# Fitting an antibody Fv to a DUF2492 family protein

This site poses a problem of mixed chemistry. Acidic side chains are scattered over its helices and loops, with an arginine, a lysine and small nonpolar patches among them. A binder has to cover those patches while accommodating charges of both signs, which are costly to bury without a partner.

The target is a DUF2492 family protein from Motilimonas, possibly a single domain of it: MSNKVHVHDVLNMMSQSAEQYSTDSLIAAMQRTFGEDAQYRSCSQQGMDAAQAVSFLKGKGKFEGDDSGFTRKAGDTCSHS

The starting Fv is: VH: QVQLQQSDAELVKPGASVKISCKASGYTYTDLFIHWVKQKPEQGLEWIGYILIFSGSTKYNEKFKGKATLTADKSSSTAYMQLNSLTSEDSAVYFCKMSSPAYWGQGTTLTVSS VL: DIVMTQSQKFMSTSLGNRVSVTCKASQNIGNYLAWFQQKPGQSPKTLIYSASKRHSGVPDRFTGSGSGTDFTLTINNVQSEDLAEYFCQQDFFYPYTFGGGTKLEIK

Here is the predicted structure of the unmutated complex.
Amino acid sequence: MSNKVHVHDVLNMMSQSAEQYSTDSLIAAMQRTFGEDAQYRSCSQQGMDAAQAVSFLKGKGKFEGDDSGFTRKAGDTCSHS
Amino acid sequence: QVQLQQSDAELVKPGASVKISCKASGYTYTDLFIHWVKQKPEQGLEWIGYILIFSGSTKYNEKFKGKATLTADKSSSTAYMQLNSLTSEDSAVYFCKMSSPAYWGQGTTLTVSS
Amino acid sequence: DIVMTQSQKFMSTSLGNRVSVTCKASQNIGNYLAWFQQKPGQSPKTLIYSASKRHSGVPDRFTGSGSGTDFTLTINNVQSEDLAEYFCQQDFFYPYTFGGGTKLEIK
């Protein structure tokens, strides 16, 4: 458990690409970018794997579009509640 | 066109193990997720888990941890599901599927009978 | 786990009619909802993904609607080949879960 990736780093990765994602392709992109064994965190949760981190971001409404091609929601930056 | 070809039907005794295969072909993806689904006629469909073929990365429904083990052979683009300690409750049709894009294998019928 | 409820197990209709199959999620799942068709003795076939988008090759008489917790699959101009069971599935949170199914019978 050496690398803890903040979910904002995931959103930043998405913003730096023109790529649109499905749930599965986002998980794969995260593992390629941050490592297959990466752990993810937010202000409220730690110890997430990539799939859990995507589910967390889904639950927080951070994506625009649908599973045929979603991106990071516009205007939704690093503000925490 | 993407195809998911599953292994043939199995008839096995209680307490045995079985390994069901799902071979993917006709695709161009580098990130191939294979999801597994169990279907019993009166109990509906249950998601077992997924495997990312090329990394071996897995996710399991907690209900199936210890029952199912997902593995893959990336050189043949084949996913495997091993089911252990079989009982009559494991008798079902098992499907592999992709979700994005959505394609289903033909199903593998498992019958656990003495 | 998110419980997906299809309250009608059976529906009966005539050719050319319009039918609606409903699905209710136990919590808000946004638009992360798919519909599948399963004909007797066959594997499921994806009809709708993301609540309302038709999968490739699906006739436009199949439409999906709803978001959040209440979802509907509508079949306009029912054809004889629509004799099948219809399932919803959420892909919002793991484990992914399915509705209990609705069998459509055609008189």

Numbering runs sequentially along each chain. Binder residues are marked VH or VL, and unmarked ones belong to the target. Every structure and outcome here is computed, and nothing has been measured in a lab. Each design is compared with the parent, the best design up to that point.

## 1. VL position 50

Asparagine in place of VL Ser50 is predicted to weaken binding sharply. The serine, in CDR-L2, lies against Asp66 and hydrogen-bonds to the backbone of Asp67. An amide is bulkier than a hydroxyl and may fit less easily against this loop, but the design has no reliable pose in which to check that.

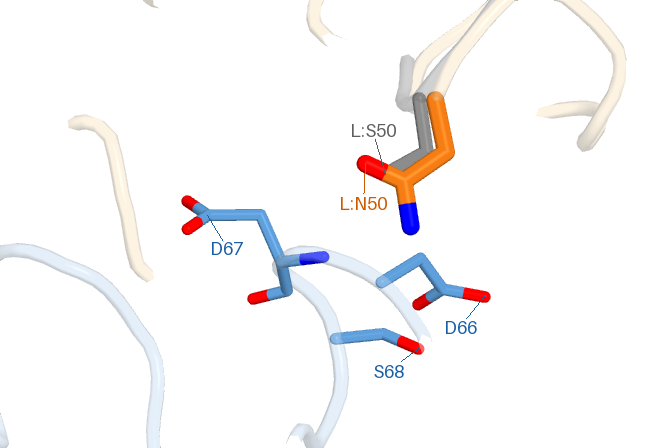
Asparagine in place of VL Ser50, overlaid on the parent's pose near Asp66, Asp67 and Ser68, with the old side chain gray, the new one orange and target residues blue. Throughout, dashed lines are the polar contacts of just the one model drawn; some don't hold up in repeat predictions, and the text doesn't count them.

## 2. VL positions 50, 91 and 92

With lysine in place of VL Ser50, glutamate in place of VL Asp91 and arginine in place of VL Phe92, computed binding goes down. No dependable pose emerges. In the parent, VL Phe92 covers Lys58 and Gly59, so arginine would bring positive charge toward a lysine, while glutamate preserves an acid near Asp67. The three effects cannot be separated.

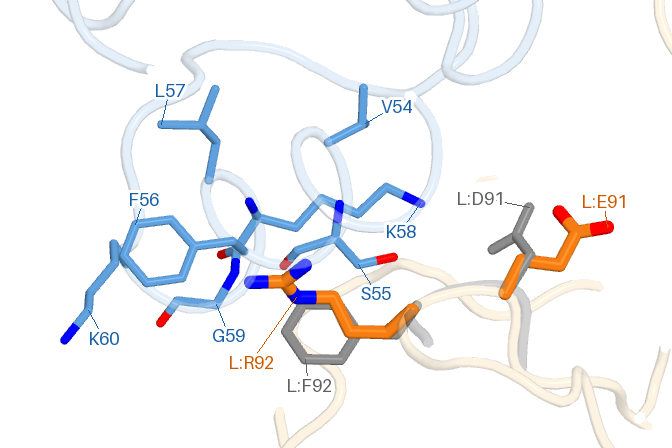
Glutamate in place of VL Asp91 and arginine in place of VL Phe92, overlaid on the parent's pose beside target residues Val54 to Lys60.

## 3. VH position 50

Isoleucine in place of VH Tyr50 is computed to be strongly unfavorable. The tyrosine only grazes Ile27 and Ala51, yet without it the complex is not modelled convincingly. Such light contacts do not explain the loss; the ring may help support neighboring binder side chains.

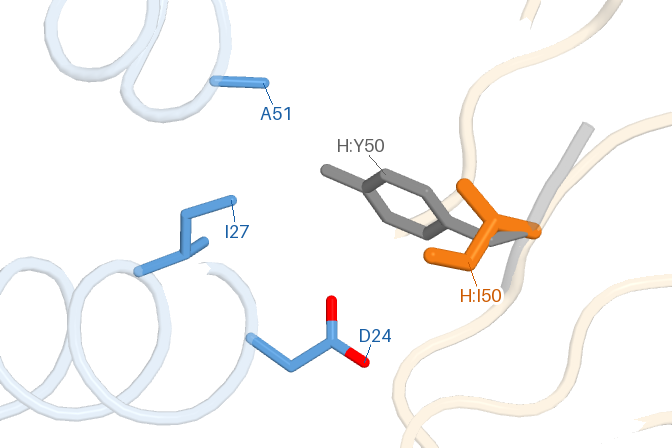
Isoleucine in place of VH Tyr50, with Asp24, Ile27 and Ala51.

## 4. VH position 33, VL positions 32 and 93

This design has histidine in place of VH Phe33, threonine in place of VL Tyr32 and histidine in place of VL Phe93, and computed binding falls steeply. The original rings rest on Asp24, Ile27 and Ala28, on Lys58, and on Ser55 and Gly59, respectively. Smaller, more polar replacements plausibly give up nonpolar contact, though the pose is uncertain and no single change can be blamed.

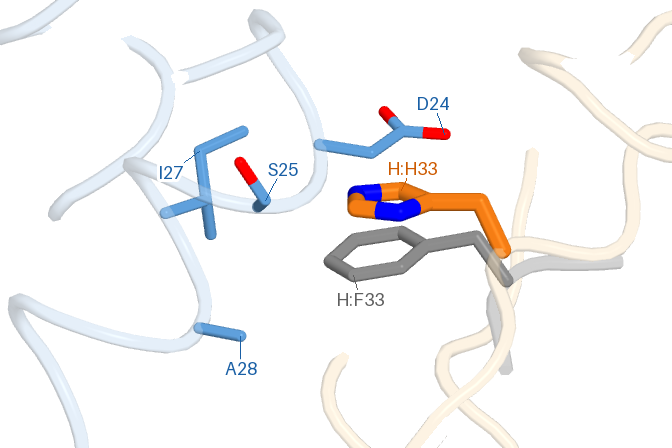
Histidine in place of VH Phe33, overlaid on the parent's pose near Asp24, Ser25, Ile27 and Ala28.

## 5. VH position 33

Tryptophan in place of VH Phe33, on its own, is predicted to weaken binding greatly. The phenyl ring sits on the helix carrying Asp24, Ile27 and Ala28. The larger indole yields no trustworthy pose, which suggests a snug space with little room for a second ring.

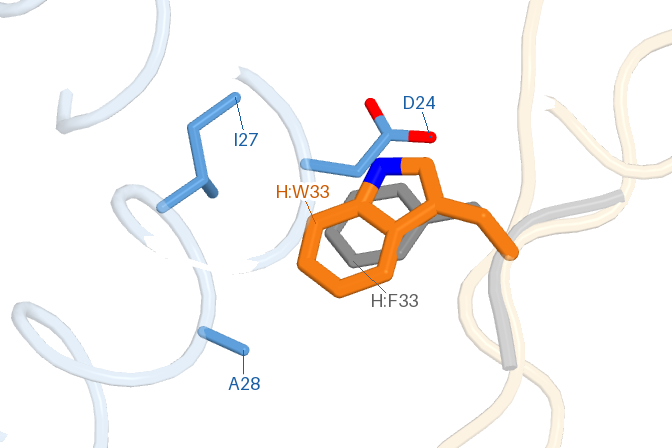
Tryptophan in place of VH Phe33, overlaid on the parent's pose near Asp24, Ile27 and Ala28.

## 6. VH positions 31, 33 and 52, VL position 49

Serine in place of VH Asp31, tryptophan in place of VH Phe33, methionine in place of VH Leu52 and glycine in place of VL Tyr49 are together computed to be very unfavorable. The pose is unresolved. Serine cannot keep the salt bridge to Arg32, glycine has no side chain to lay on Ser68, and VH Leu52 only brushes Gln31. Since the tryptophan is costly alone, little can be concluded about the others.

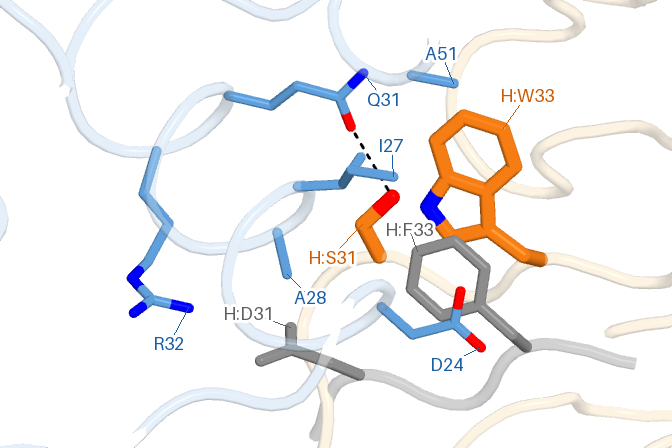
Tryptophan in place of VH Phe33 and serine in place of VH Asp31, with Asp24, Ile27, Ala28, Gln31 and Arg32.

## 7. VH position 55

Computed binding goes down with aspartate in place of VH Ser55. This CDR-H2 serine sits at the rim, just reaching Gln31 and Glu36. Repulsion between the new carboxylate and Glu36 is a reasonable inference, although there is no firm pose to show it.

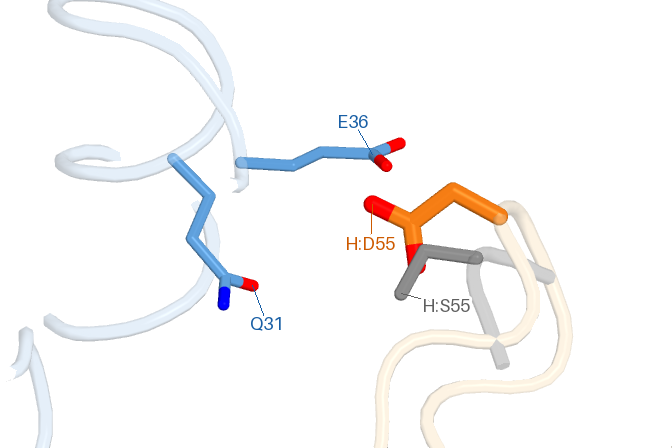
Aspartate in place of VH Ser55, with Gln31 and Glu36.

## 8. VH position 57, VL positions 32, 53 and 92

Here asparagine in place of VH Ser57 joins glutamate in place of VL Tyr32, tyrosine in place of VL Lys53 and glutamate in place of VL Phe92. The set is predicted to weaken binding severely, and the Fv finds no clear placement. It alters a hydrogen-bond partner of Gln31, removes the salt bridge to Asp66 and strips two rings from Lys58. Acids might seem suited to a lysine, but they cover its aliphatic stem poorly, and Asp67 is nearby.

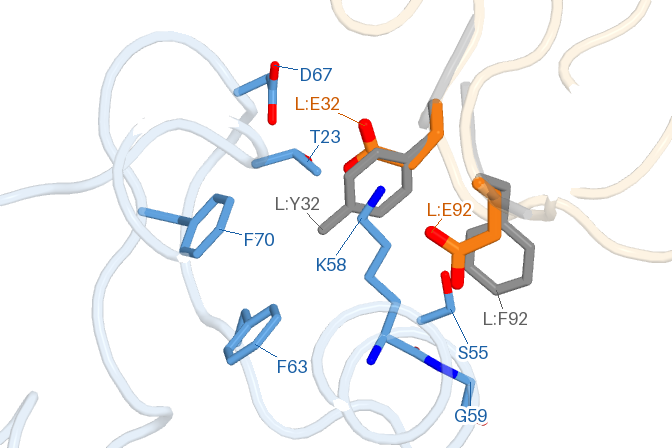
Glutamate in place of both VL Phe92 and VL Tyr32, overlaid on the parent's pose near Lys58, Gly59, Phe63, Asp67 and Phe70.

## 9. VH position 100, VL positions 32 and 49

Aspartate in place of VH Ser100, tryptophan in place of VL Tyr32 and isoleucine in place of VL Tyr49 are jointly predicted to strengthen binding. Where the tyrosine reached only Lys58, VL Trp32 also lies against Phe63, Asp67 and Phe70. VH position 100 trades its hydrogen bond to Asp67 for one to Ser22, VL Ile49 keeps the Ser68 contact, and VL Phe92 gains a backbone hydrogen bond to Ser55. The indole's wider coverage is an appealing explanation, but is not isolated. All three changes carry forward.

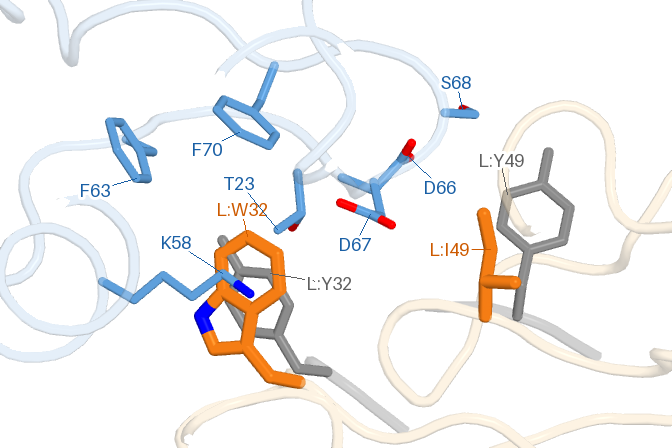
Tryptophan in place of VL Tyr32 and isoleucine in place of VL Tyr49, with Lys58, Phe63, Asp66, Asp67, Ser68 and Phe70.

## 10. VH position 30

With arginine in place of VH Thr30, computed binding goes up. The threonine makes no persistent target contact, whereas arginine reaches from CDR-H1 to form a salt bridge with Glu19. That pairing apparently outweighs the proximity of the like-charged Arg32. This design becomes the parent.

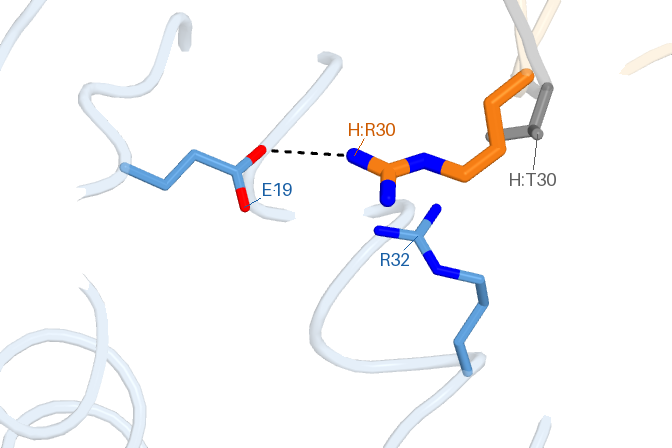
Arginine in place of VH Thr30, with Glu19 and Arg32.

## 11. VL position 93

Valine in place of VL Phe93 is computed to be favorable, and is kept. Both side chains rest on Ser55, so the contacts do not account for the gain. A compact side chain may simply be enough against so small a partner.

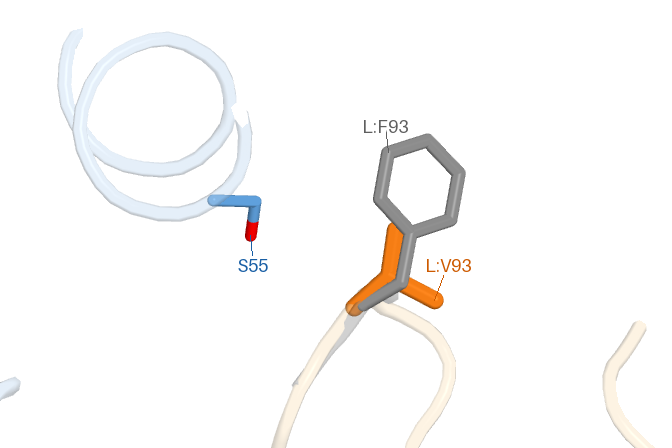
Valine in place of VL Phe93, with Ser55.

## 12. VL position 50

Asparagine in place of VL Ser50, now on the updated parent, is predicted to weaken binding by a large margin. This time there is a pose, and asparagine keeps both the Asp66 contact and the hydrogen bond to the Asp67 backbone. The contacts leave the loss unexplained.

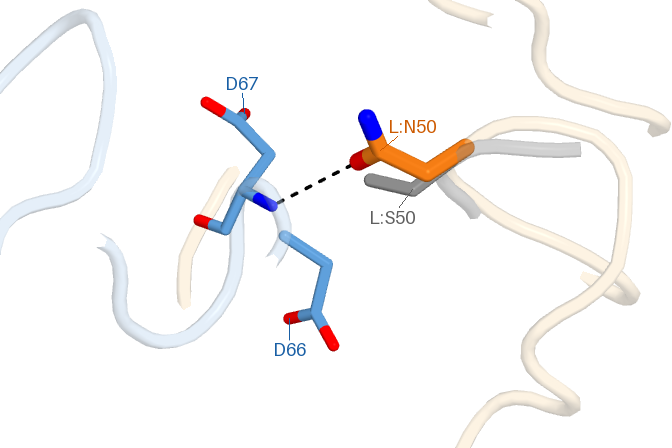
Asparagine in place of VL Ser50, with Asp66 and Asp67.

## 13. VH positions 33 and 50, VL positions 49 and 92

Given tryptophan in place of VH Phe33, leucine in place of VH Tyr50, tyrosine in place of VL Ile49 and tyrosine in place of VL Phe92, computed binding drops heavily. No credible pose remains. The VH changes echo designs 3 and 5, enlarging one ring and removing another beside Ile27. They could account for the loss, leaving the effects at Ser68 and Lys58 unknown.

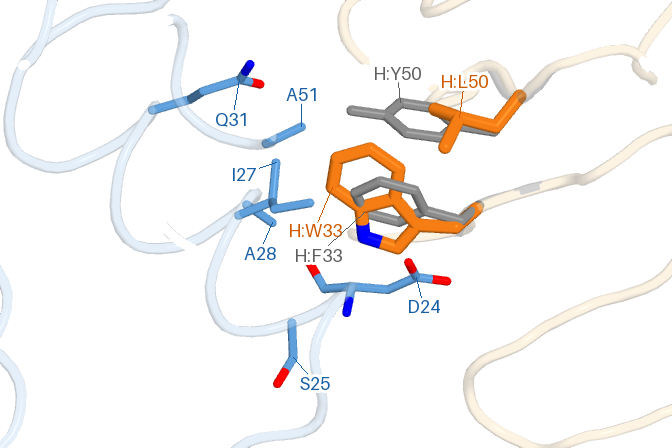
Tryptophan in place of VH Phe33 and leucine in place of VH Tyr50, overlaid on the parent's pose near Asp24, Ile27, Ala28 and Ala51.

## 14. VH position 30, VL positions 49, 91 and 93

Lysine in place of VH Arg30, tyrosine in place of VL Ile49, serine in place of VL Asp91 and phenylalanine in place of VL Val93 are computed to be unfavorable as a group. The shorter lysine loses Glu19 but stays beside Arg32, keeping the likely repulsion without the salt bridge. VL Trp32 loses Phe63, and VL Phe92 its hydrogen bond to Ser55. Removing an acid near Asp67 and a new contact between VH Ser55 and Glu36 evidently do not compensate.

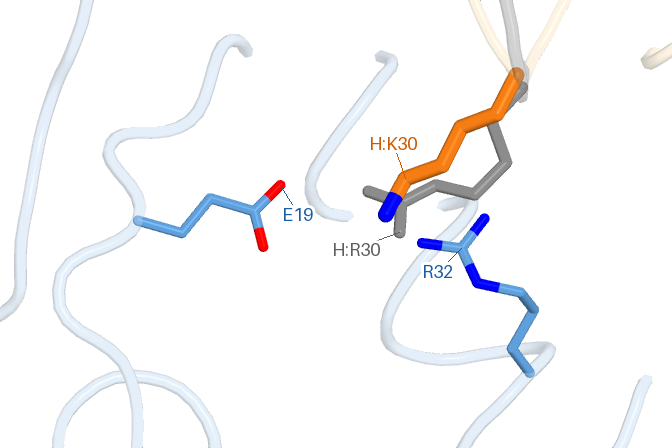
Lysine in place of VH Arg30, with Glu19 and Arg32.

## 15. VH positions 55 and 99, VL positions 50 and 91

Arginine in place of VH Ser55, aspartate in place of VH Ser99, asparagine in place of VL Ser50 and histidine in place of VL Asp91 together are predicted to strengthen binding. All four are kept.

VH Arg55 forms a salt bridge with Glu36 and a hydrogen bond to the Ala28 backbone, despite lying against Arg32. VL His91 retains the backbone hydrogen bond to Lys58 and replaces an acid facing Asp67 with a hydrogen-bond partner. VL Ile49 now touches Asp67 too. These gains may offset VH Asp99, which puts like charge near Asp24, and VL Asn50, whose contacts match the serine's. Individual credit cannot be assigned.

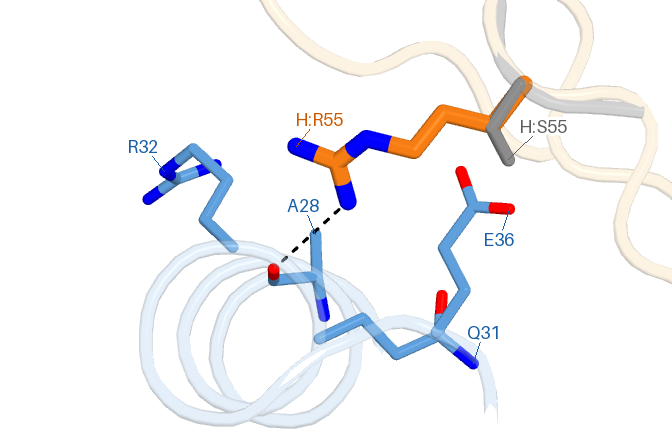
Arginine in place of VH Ser55, with Ala28, Gln31, Arg32 and Glu36.

## 16. VL position 53

Glycine in place of VL Lys53 sends computed binding far down. The lysine lies along Asp66 and forms a salt bridge with it, whereas glycine scarcely reaches Asp67. VL Trp32 also loses Asp67, and VL Ile49 loses Asp67 and Ser68, suggesting that the lysine holds this whole loop against VL.

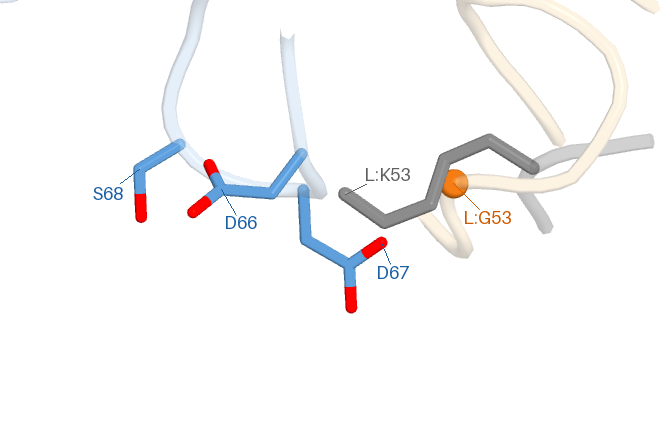
Glycine in place of VL Lys53, with Asp66, Asp67 and Ser68.

## What this target wants from a binder

Design 15 is the best overall, with a confidently modelled interface and predicted binding far stronger than at the start: VH: QVQLQQSDAELVKPGASVKISCKASGYTYRDLFIHWVKQKPEQGLEWIGYILIFRGSTKYNEKFKGKATLTADKSSSTAYMQLNSLTSEDSAVYFCKMDDPAYWGQGTTLTVSS VL: DIVMTQSQKFMSTSLGNRVSVTCKASQNIGNWLAWFQQKPGQSPKTLIINASKRHSGVPDRFTGSGSGTDFTLTINNVQSEDLAEYFCQQHFVYPYTFGGGTKLEIK

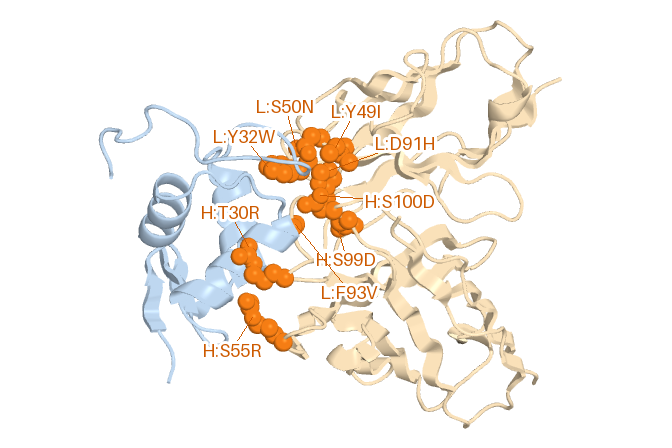
The final complex, with the target pale blue, the binder pale orange and side chains that differ from the start as orange spheres.

The predictions favor long basic side chains facing the target's acids: VL Lys53 at Asp66, VH Arg30 at Glu19 and, with evidence only from a combined change, VH Arg55 at Glu36. They favor VH Phe33 on the Ile27 and Ala28 patch, VH Tyr50 beside it, and a compact valine at VL 93.

The best design also covers Lys58 with VL Trp32 and VL Phe92, and hydrogen-bonds to Asp67 through VL His91 and to Ser22 through VH Asp100. It retains VH Asp31 at Arg32, VH His35 at Asp24, VH Ser57 at Gln31, VH Lys59 at Asp49 and VL Tyr94 at Ala51. None of these is tested singly.

The predictions argue against tryptophan at VH 33, isoleucine at VH 50, aspartate at VH 55 and glycine at VL 53. Asparagine at VL 50 also calls for caution: it is present in the best design, but computed to be strongly unfavorable both times it is introduced alone.